# Side-chain replacements in a minibinder for a cyclic nucleotide-binding domain protein

The target is a cyclic nucleotide-binding domain-containing protein from Cyanobacteriota.

Target sequence: MTHKTEKALFLLGGLSDDDLSWIINKAKIEKLPPGERLIYEGRPINALYFVLSGLLTVVIGSKEDRELAQITTGEVVGEISFIDSRPPLATVKALETTQVLAISRFDLNSKLHHDSKFAARFYHGLSLCLASRMRGTIRRLGYDDLTEYEIDVLEPEEFSEQTKEFLVLAQAKFNWLVQNLRARE

Starting binder: SVDIEKLSDEEQVDFLAYAVFGDEAEEASEGMQKSRREVFAELIEEAKAQGMSPTQRIIKIALIMLFLV

Computed backbone of the complex, before any changes:
């Protein structure tokens, strides 16, 4: 999907510089060899993950033979559990060596409970991500002929000026996050 | 616009698989035996066996895709 960095941009774009510093200080880098599972279908997710490099596959079923999505650099995993507390519907495992930034559920929930401004920014960003994904899904369902559809990245002109400004800043924040993580390594 | 209720079973599969994976729909990731298109075909068949209409099948699978993880 050509929208692979969009989840991280929506979530990070709503966060302040202090919020990003908090993430950098609390997060841990985890390395997954090929085949290692990050998330197990039906089991609680214990962290929010940002993919720094590599490739993850999203599979369902006990044989893990039904691939439904791939996740790569700039994407977020596990964020839905902060909305509805339901276990994931799929297993996420590495197809190649993958690095993720992990923020524990404990640390994130504590921050959300004790910093209402952070919580407001976090959930606003998550809400924008979900709204964008829902609009994209609905648009794809409305086309007449699948072979004639071009399912492109959402064009910037399709967003309000406020949303366009938000995404520009989000890209800068994502770049800053990656730079600070690499300097720490 | 697309009339989902008039899609054949194969067209339903194509609708979902190509929306999600584009030209890679006929491929499988390393280590996978089923192509992505084959997976959607199985999901469509399972939803059909549950008595779902073409619209219900597409919407159910699209919603599952939205909330996988």
């Amino acid at each position: 999907m050509t929208h692979k960095t969009e989840k991280a941009l929506f979530l990070l774009g709503g966060l302040s510089d202090d919020d990003l510093s908090w993430i950098i200080n609390k997060a841990k880098i985890e390395k997954l060899p090929p085949g290692e599972r990050l998330i197990y279908e039906g089991r609680p997710i214990n962290a929010l993950y940002f993919v720094l490099s590599g490739l993850l596959t999203v599979v369902i079923g006990s044989k893990e033979d039904r691939e439904l999505a791939q996740i790569t650099t700039g994407e977020v995993v596990g964020e839905i559990s902060f909305i509805d507390s339901r276990p994931p519907l799929a297993t996420v495992k590495a197809l190649e060596t993958t690095q993720v930034l992990a923020i524990s559920r404990f640390d994130l929930n504590s921050k959300l409970h004790h910093d209402s401004k952070f919580a407001a920014r976090f959930y606003h960003g998550l809400s924008l991500c979900l709204a964008s994904r829902m609009r994209g899904t609905i648009r794809r369902l409305g086309y007449d002929d699948l072979t004639e559809y071009e399912i492109d990245v959402l064009e910037p002109e399709e967003f309000s000026e406020q949303t366009k400004e938000f995404l520009v800043l989000a890209q800068a924040k994502f770049n800053w996050l990656v730079q600070n993580l690499r300097a720490r390594e | 616009s697309v009339d989902i209720e008039k899609l054949s079973d194969e067209e339903q599969v194509d609708f979902l698989a190509y929306a999600v994976f584009g030209d890679e729909a006929e491929e499988a990731s390393e280590g996978m035996q089923k192509s992505r298109r084959e997976v959607f075909a199985e999901l469509i068949e399972e939803a059909k066996a549950q008595g779902m209409s073409p619209t219900q099948r597409i919407i159910k699978i699209a919603l599952i895709m939205l909330f996988l993880v």

Every structure and binding outcome here is a computer prediction, and none has been measured in an experiment.

## F40→Y and E46→R

Together, F40→Y and E46→R are predicted to be neutral against the starting binder, our first reference. There, binder F40 rests against target L68, and binder E46 forms a salt bridge with target R66. Reversing that charge might seem costly, but the mutant cannot be placed reliably on the target, so the tie goes unexplained. Neither replacement is kept.

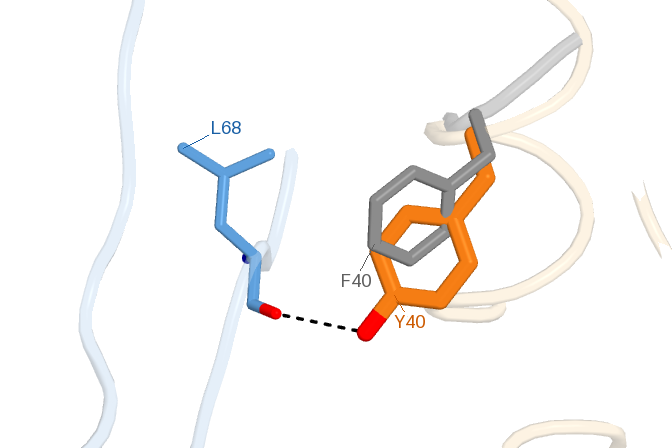
F40→Y beside target L68, with the old side chain in gray, the new one in orange and target residues in blue. Only one of the repeated predictions is pictured each time, with dashes for its possible hydrogen bonds; the discussion ignores those that don't recur across predictions.

## D14→Y and L68→N

The calculation disfavors D14→Y with L68→N. Binder D14 has no consistent target contact. Binder L68, in the terminal loop, nestles among target V58, L68 and A90, and makes backbone hydrogen bonds with target L89 and A90. A polar amide probably suits those greasy surroundings poorly, though the mutant's position is uncertain and both sites change at once. The reference stands.

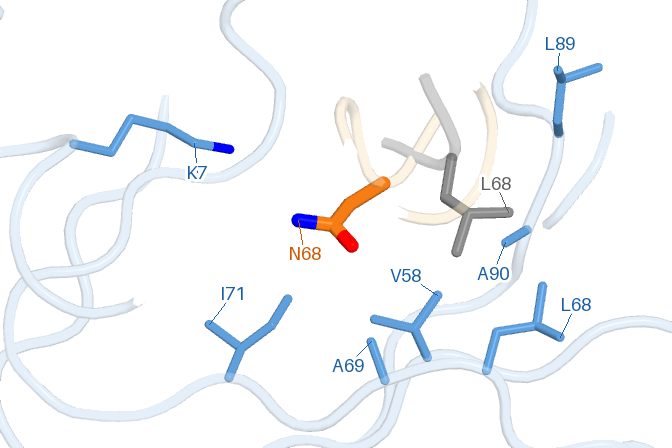
Binder L68→N among target V58, L68, L89 and A90.

## F21→V

F21→V is predicted to leave binding about the same, and is not adopted. The binder's phenylalanine lies against target L68 and A69. Valine is much smaller, so the ring may be dispensable here, although there is no trustworthy model of the mutant complex to confirm it.

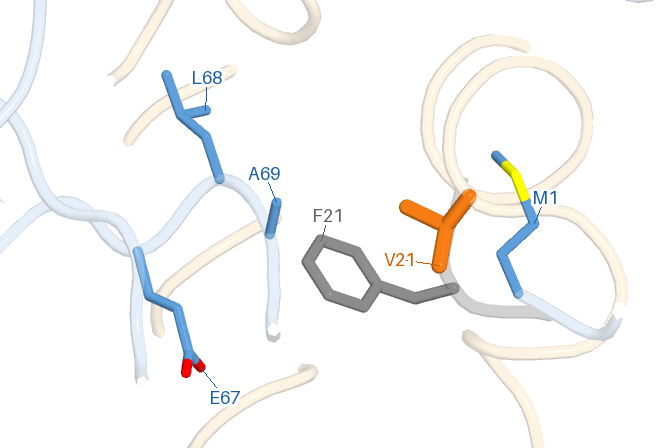
F21→V overlaid on the reference pose, near target E67, L68 and A69.

## S29→L and V39→L

Combining S29→L with V39→L is predicted to weaken binding. Binder S29 hydrogen-bonds to target E67 and Q70 and touches L95, while binder V39 leans on target R66. Leucine has no hydroxyl for those bonds, which is one possible cost, but the mutant's uncertain placement leaves the cause open. Both are dropped.

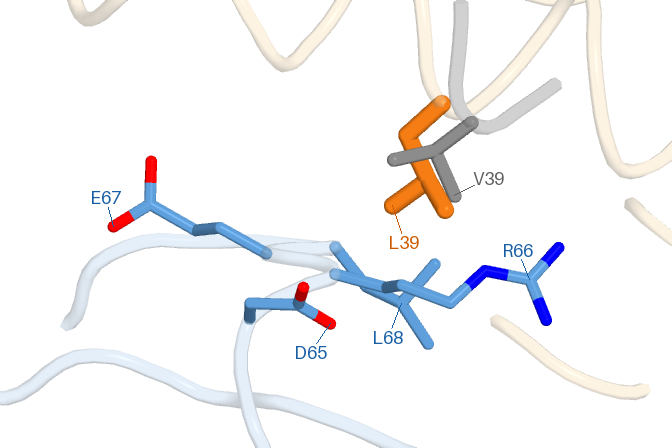
V39→L near target D65, R66, E67 and L68.

## F15→L, I58→M and L68→E

The trio F15→L, I58→M and L68→E is predicted to be deleterious and is set aside. Binder F15 contacts target L141, which binder I58 only grazes. The likelier culprit is the charge introduced at binder position 68, among nonpolar target side chains. That would fit the asparagine mutant, but neither gives a reliable complex or tests the position alone.

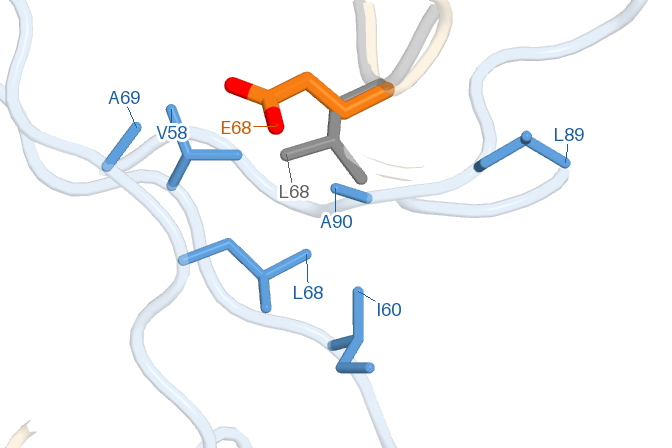
Binder L68→E with target V58, I60, L68 and A90.

## F15→L and V39→D

F15→L paired with V39→D comes out neutral in the calculation. Binder L15 keeps the contact with target L141, and binder D39 adds a salt bridge to its contact with target R66. The binder also shifts: its Y18 and A19 gain backbone hydrogen bonds with target R140, while its S29 loses target E67, Q70 and L95. The gains and losses may cancel, and the reference is unchanged.

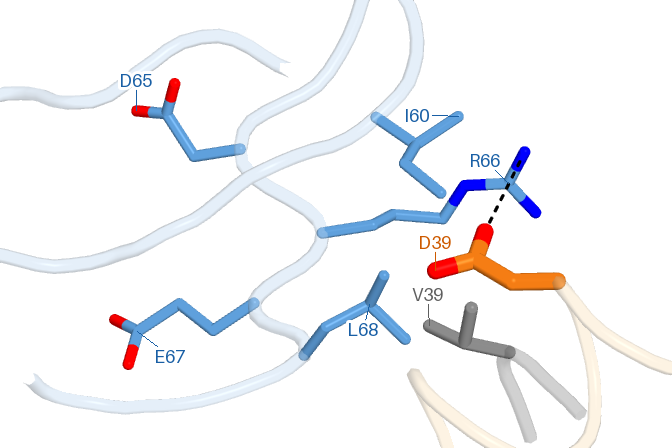
V39→D near target I60, R66 and L68.

## V2→M, R36→E and E42→D

Predicted binding weakens with V2→M, R36→E and E42→D. In the reference, binder V2 touches target D144, and binder R36 and E42 form salt bridges with target E67 and R66, respectively. Glutamate at 36 could turn attraction into repulsion, and the shorter aspartate at 42 might fall short of its partner. With no dependable pose these remain guesses, and nothing carries forward.

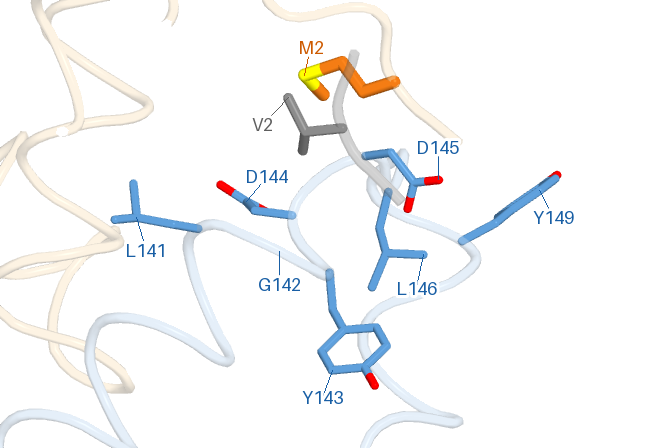
V2→M near target Y143, D144 and D145.

## S1→H

S1→H is predicted to be neutral. The binder's first residue goes from brushing target G142, Y143 and D144 to resting against D145. A contact at a chain end, which is often mobile, may be worth little, and the serine stays.

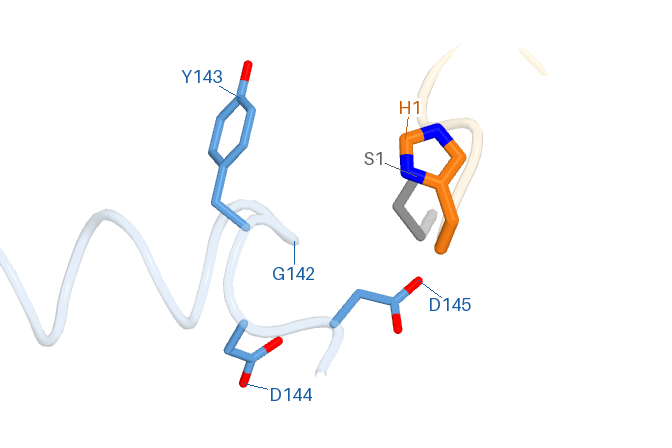
S1→H beside target G142, Y143, D144 and D145.

## M32→L

The calculation neither favors nor disfavors M32→L. This residue in the binder's third helix trades target V59 for E67. Binder Y18 and A19 gain backbone hydrogen bonds with target R140, but binder F21 loses target L68, and binder S29 loses target Q70 and L95. It looks like another even exchange, and methionine remains.

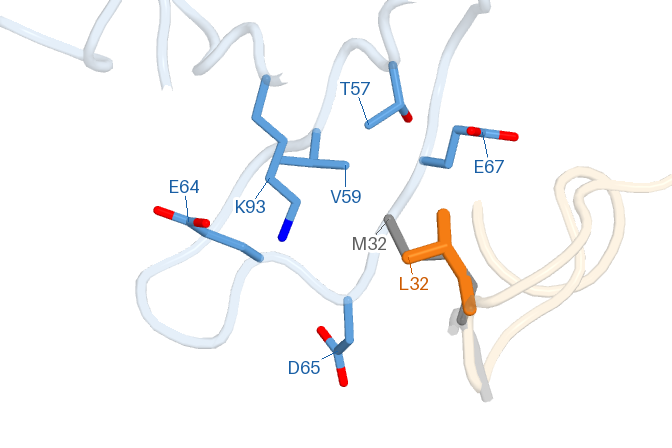
M32→L near target V59 and E67.

## V69→Y

V69→Y is predicted to strengthen binding. The binder's terminal valine sits against target V77, A90 and V92, with a backbone hydrogen bond to G78. Tyrosine keeps that bond and the contacts with V77 and V92, gives up A90, and reaches target V58 and I71. The larger ring probably fills this hydrophobic pocket more completely. Because the replacement comes alone, it earns the credit, and this mutant becomes the reference.

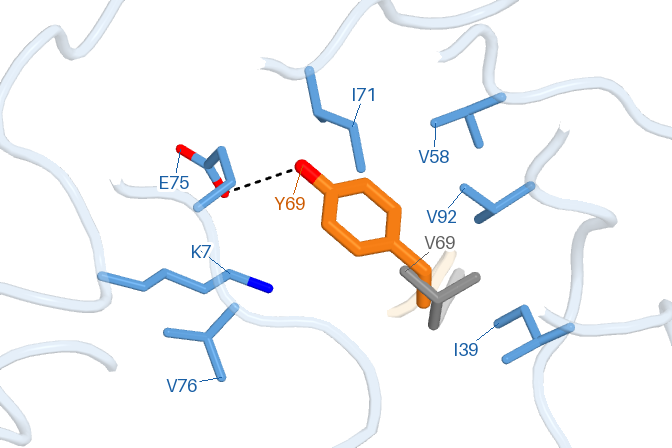
V69→Y among target V58, I71 and V92.

## L43→G and E46→A

L43→G with E46→A is predicted to be strongly deleterious and is discarded. Binder L43 covers target L68, and binder E46 pairs with target R66. Both side-chain interactions are stripped away, and glycine also tends to destabilize helices. Since the earlier mutant with arginine at 46 was neutral, suspicion falls more on the glycine, though no reliable complex is available to check.

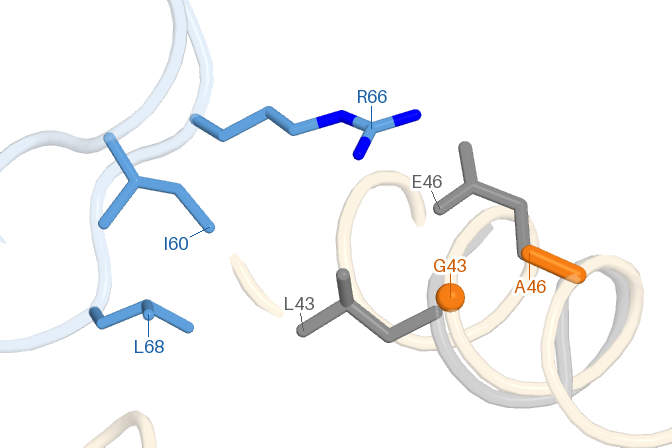
L43→G and E46→A overlaid on the reference pose, with target I60, R66 and L68.

## E30→K and R36→E

The E30→K and R36→E mutant is disfavored by the calculation, so the reference holds. Binder E30 only skims target L95, whereas binder R36 lies along target E67 and forms a salt bridge with it. Both mutants carrying R36→E lose ground, consistent with repulsion between glutamates, but both include other replacements and have uncertain poses.

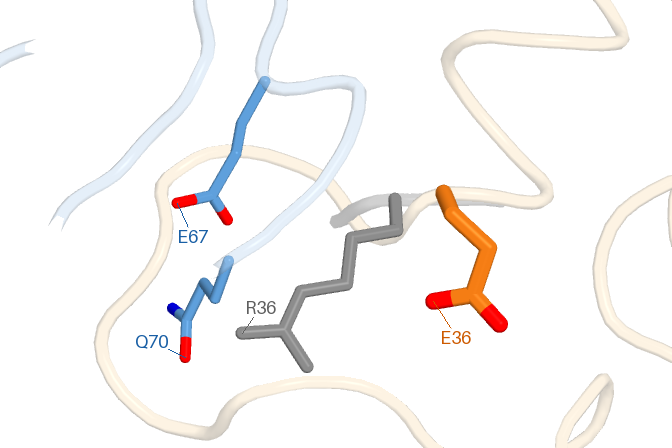
R36→E near target E67 and Q70.

## S1→N, A28→Y and F67→I

Together, S1→N, A28→Y and F67→I are predicted to weaken binding, and none is kept. Binder S1 and A28 make only glancing contact with target D145 and E67, respectively, while binder F67 presses against target I80. Isoleucine may fit there less well than a flat ring, or the new tyrosine may crowd its neighbors. The mutant is placed too uncertainly to tell.

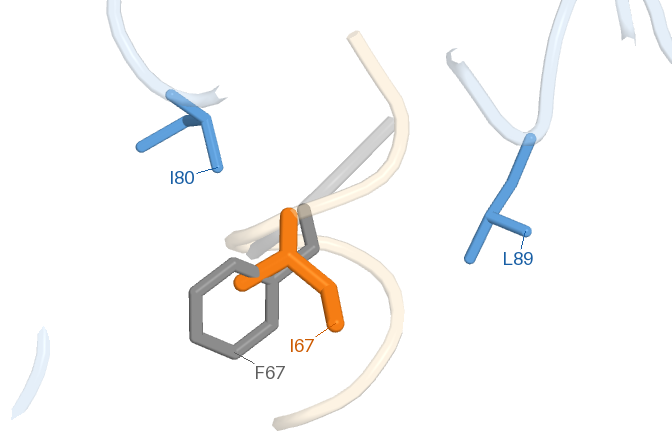
F67→I beside target I80 and L89.

## A19→V and V39→Y

A19→V with V39→Y is strongly favored by the calculation and becomes the new reference. Binder A19 touched target R140; valine keeps that contact, adds a backbone hydrogen bond to it, and reaches target L141. Binder V39 lay against target R66 and L68, whereas tyrosine spans the hydrophobic pair I60 and L68.

The whole binder shifts too. Its Y18 engages target R140 and its M32 meets target L68, while its F21 loses target L68 and A69, and its S29 loses the bond to target E67. Better nonpolar packing in both regions is a plausible explanation, but the two replacements cannot be credited separately.

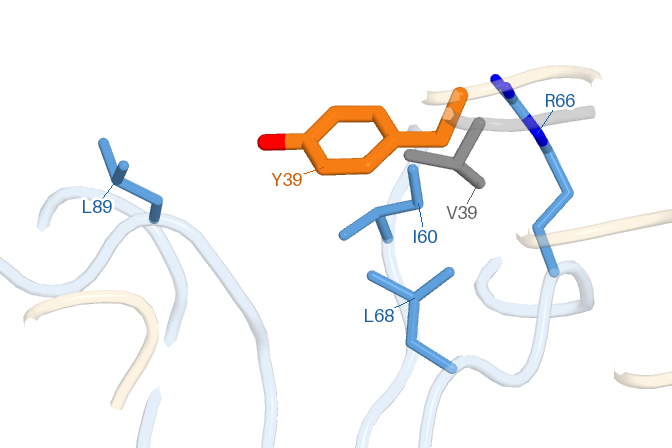
V39→Y near target I60, R66 and L68, with the old binder overlaid on the new pose.

## S35→V, R36→Q and Y39→H

The combination S35→V, R36→Q and Y39→H is predicted to weaken binding sharply and goes no further. Binder V35 touches target R66, E67 and L68 but lacks the serine's hydrogen bond to the E67 backbone. Binder Q36 preserves the arginine's contact and hydrogen bond with target L68, and binder H39 still meets target I60 and L68. Binder M65 even gains target L68. The lost bond and a smaller, more polar ring may matter, but such similar contacts hardly explain so large a drop.

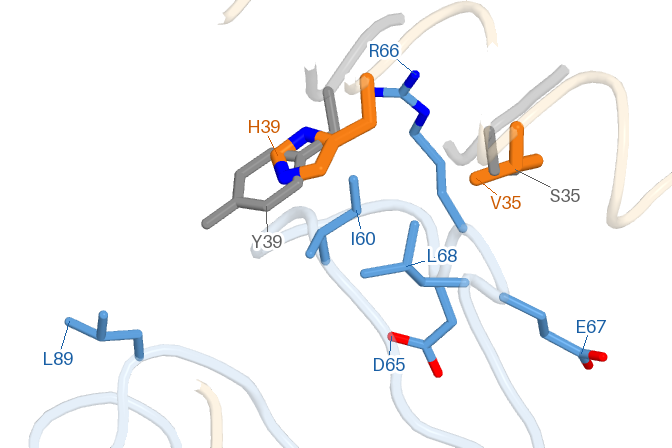
S35→V and Y39→H with target I60, R66, E67 and L68.

## E24→D, L63→W and L66→F

E24→D, L63→W and L66→F are jointly predicted to be beneficial, and all three enter the reference. Binder positions 24 and 63 have no consistent target contact before or after. Binder L66 touched target R133 and made a backbone hydrogen bond with it; phenylalanine loses the bond but spreads across the helical target residues L130, R133 and M134.

Next door, binder F67 gains target D84 and R86 and a backbone hydrogen bond with L89, while binder L68 loses its packing against target L89. The broader ring at 66 is the most direct explanation, although indirect help from the other replacements is possible.

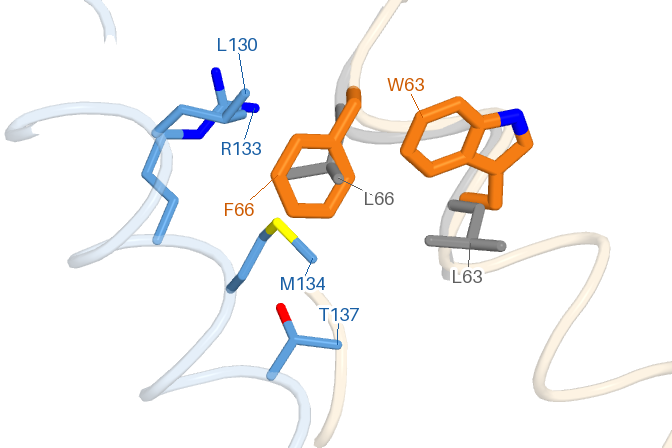
L66→F and L63→W with target L130, R133, M134 and T137.

## F21→M and A62→G

The calculation strongly disfavors F21→M with A62→G, and the reference is retained. Binder F21 and A62 make only faint contact with target L68 and T137, respectively, and neither replacement holds a contact. Other losses appear elsewhere: binder Y18 lets go of target R140, and binder F66 of target M134. Glycine may loosen the helix carrying F66. Position 21 tolerated valine earlier, though in a different pose, so the blame remains uncertain.

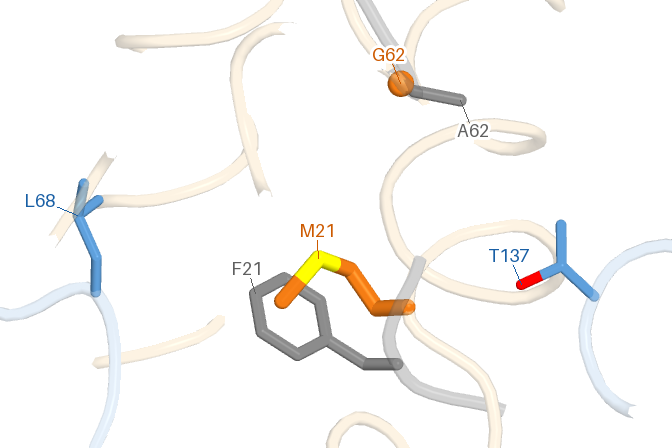
F21→M and A62→G with target L68 and T137.

## K34→R

K34→R is predicted to be neutral and is not adopted. In this pose neither side chain has a lasting target contact, and the positive charge is conserved. Neighboring binder S35 loses its hydrogen bond to the target E67 backbone with no apparent cost, so that bond alone probably does not explain the drop in the S35→V mutant.

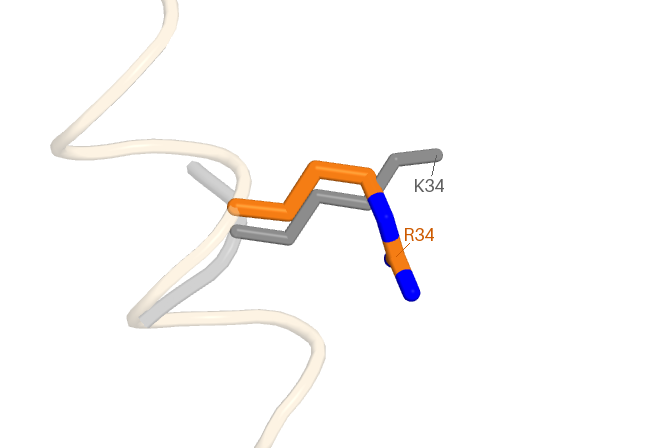
K34→R, with no target residue close enough to be drawn.

## The resulting binder

The best design carries A19→V, E24→D, V39→Y, L63→W, L66→F and V69→Y. It is predicted to bind far better than the starting binder, with a confidently modelled interface.

Final binder: SVDIEKLSDEEQVDFLAYVVFGDDAEEASEGMQKSRREYFAELIEEAKAQGMSPTQRIIKIAWIMFFLY

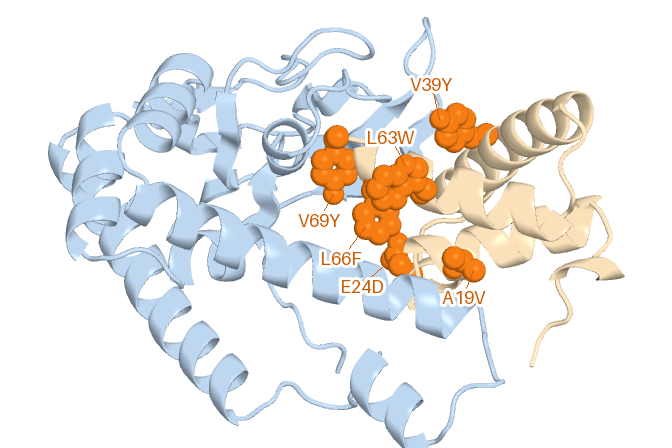
The whole final complex, with the target in pale blue, the binder in pale orange and side chains that differ from the start as orange spheres.

## What this target wants

The predictions favor large hydrophobic side chains at the binder's C-terminus. The clearest evidence is for Y69, which reaches target V58, I71 and V92. Beside it, binder L68 fits against target V58, L68 and A90, binder F67 against target I80, D84 and R86, and binder F66 against target L130, R133 and M134. Backbone hydrogen bonds with target G78, L89 and A90 hold this segment in place.

Elsewhere, the favored design puts an aromatic ring at binder position 39, over target I60 and L68, and a small branched hydrophobe at 19, which joins binder F15 and Y18 around target R140 and L141. Binder M32 lies along the target strand from E67 to Q70, binder S35 and R36 hydrogen-bond to that strand's backbone, and binder E38 and E42 offer negative charges to target R66.

The calculations argue against polar or charged residues at binder position 68, glutamate at 36, and glycine at the helical positions 43 and 62. Mutants with isoleucine at 67 or histidine at 39 are also disfavored. All these warnings come from combined replacements, so they are less certain than the predicted benefit of tyrosine at 69.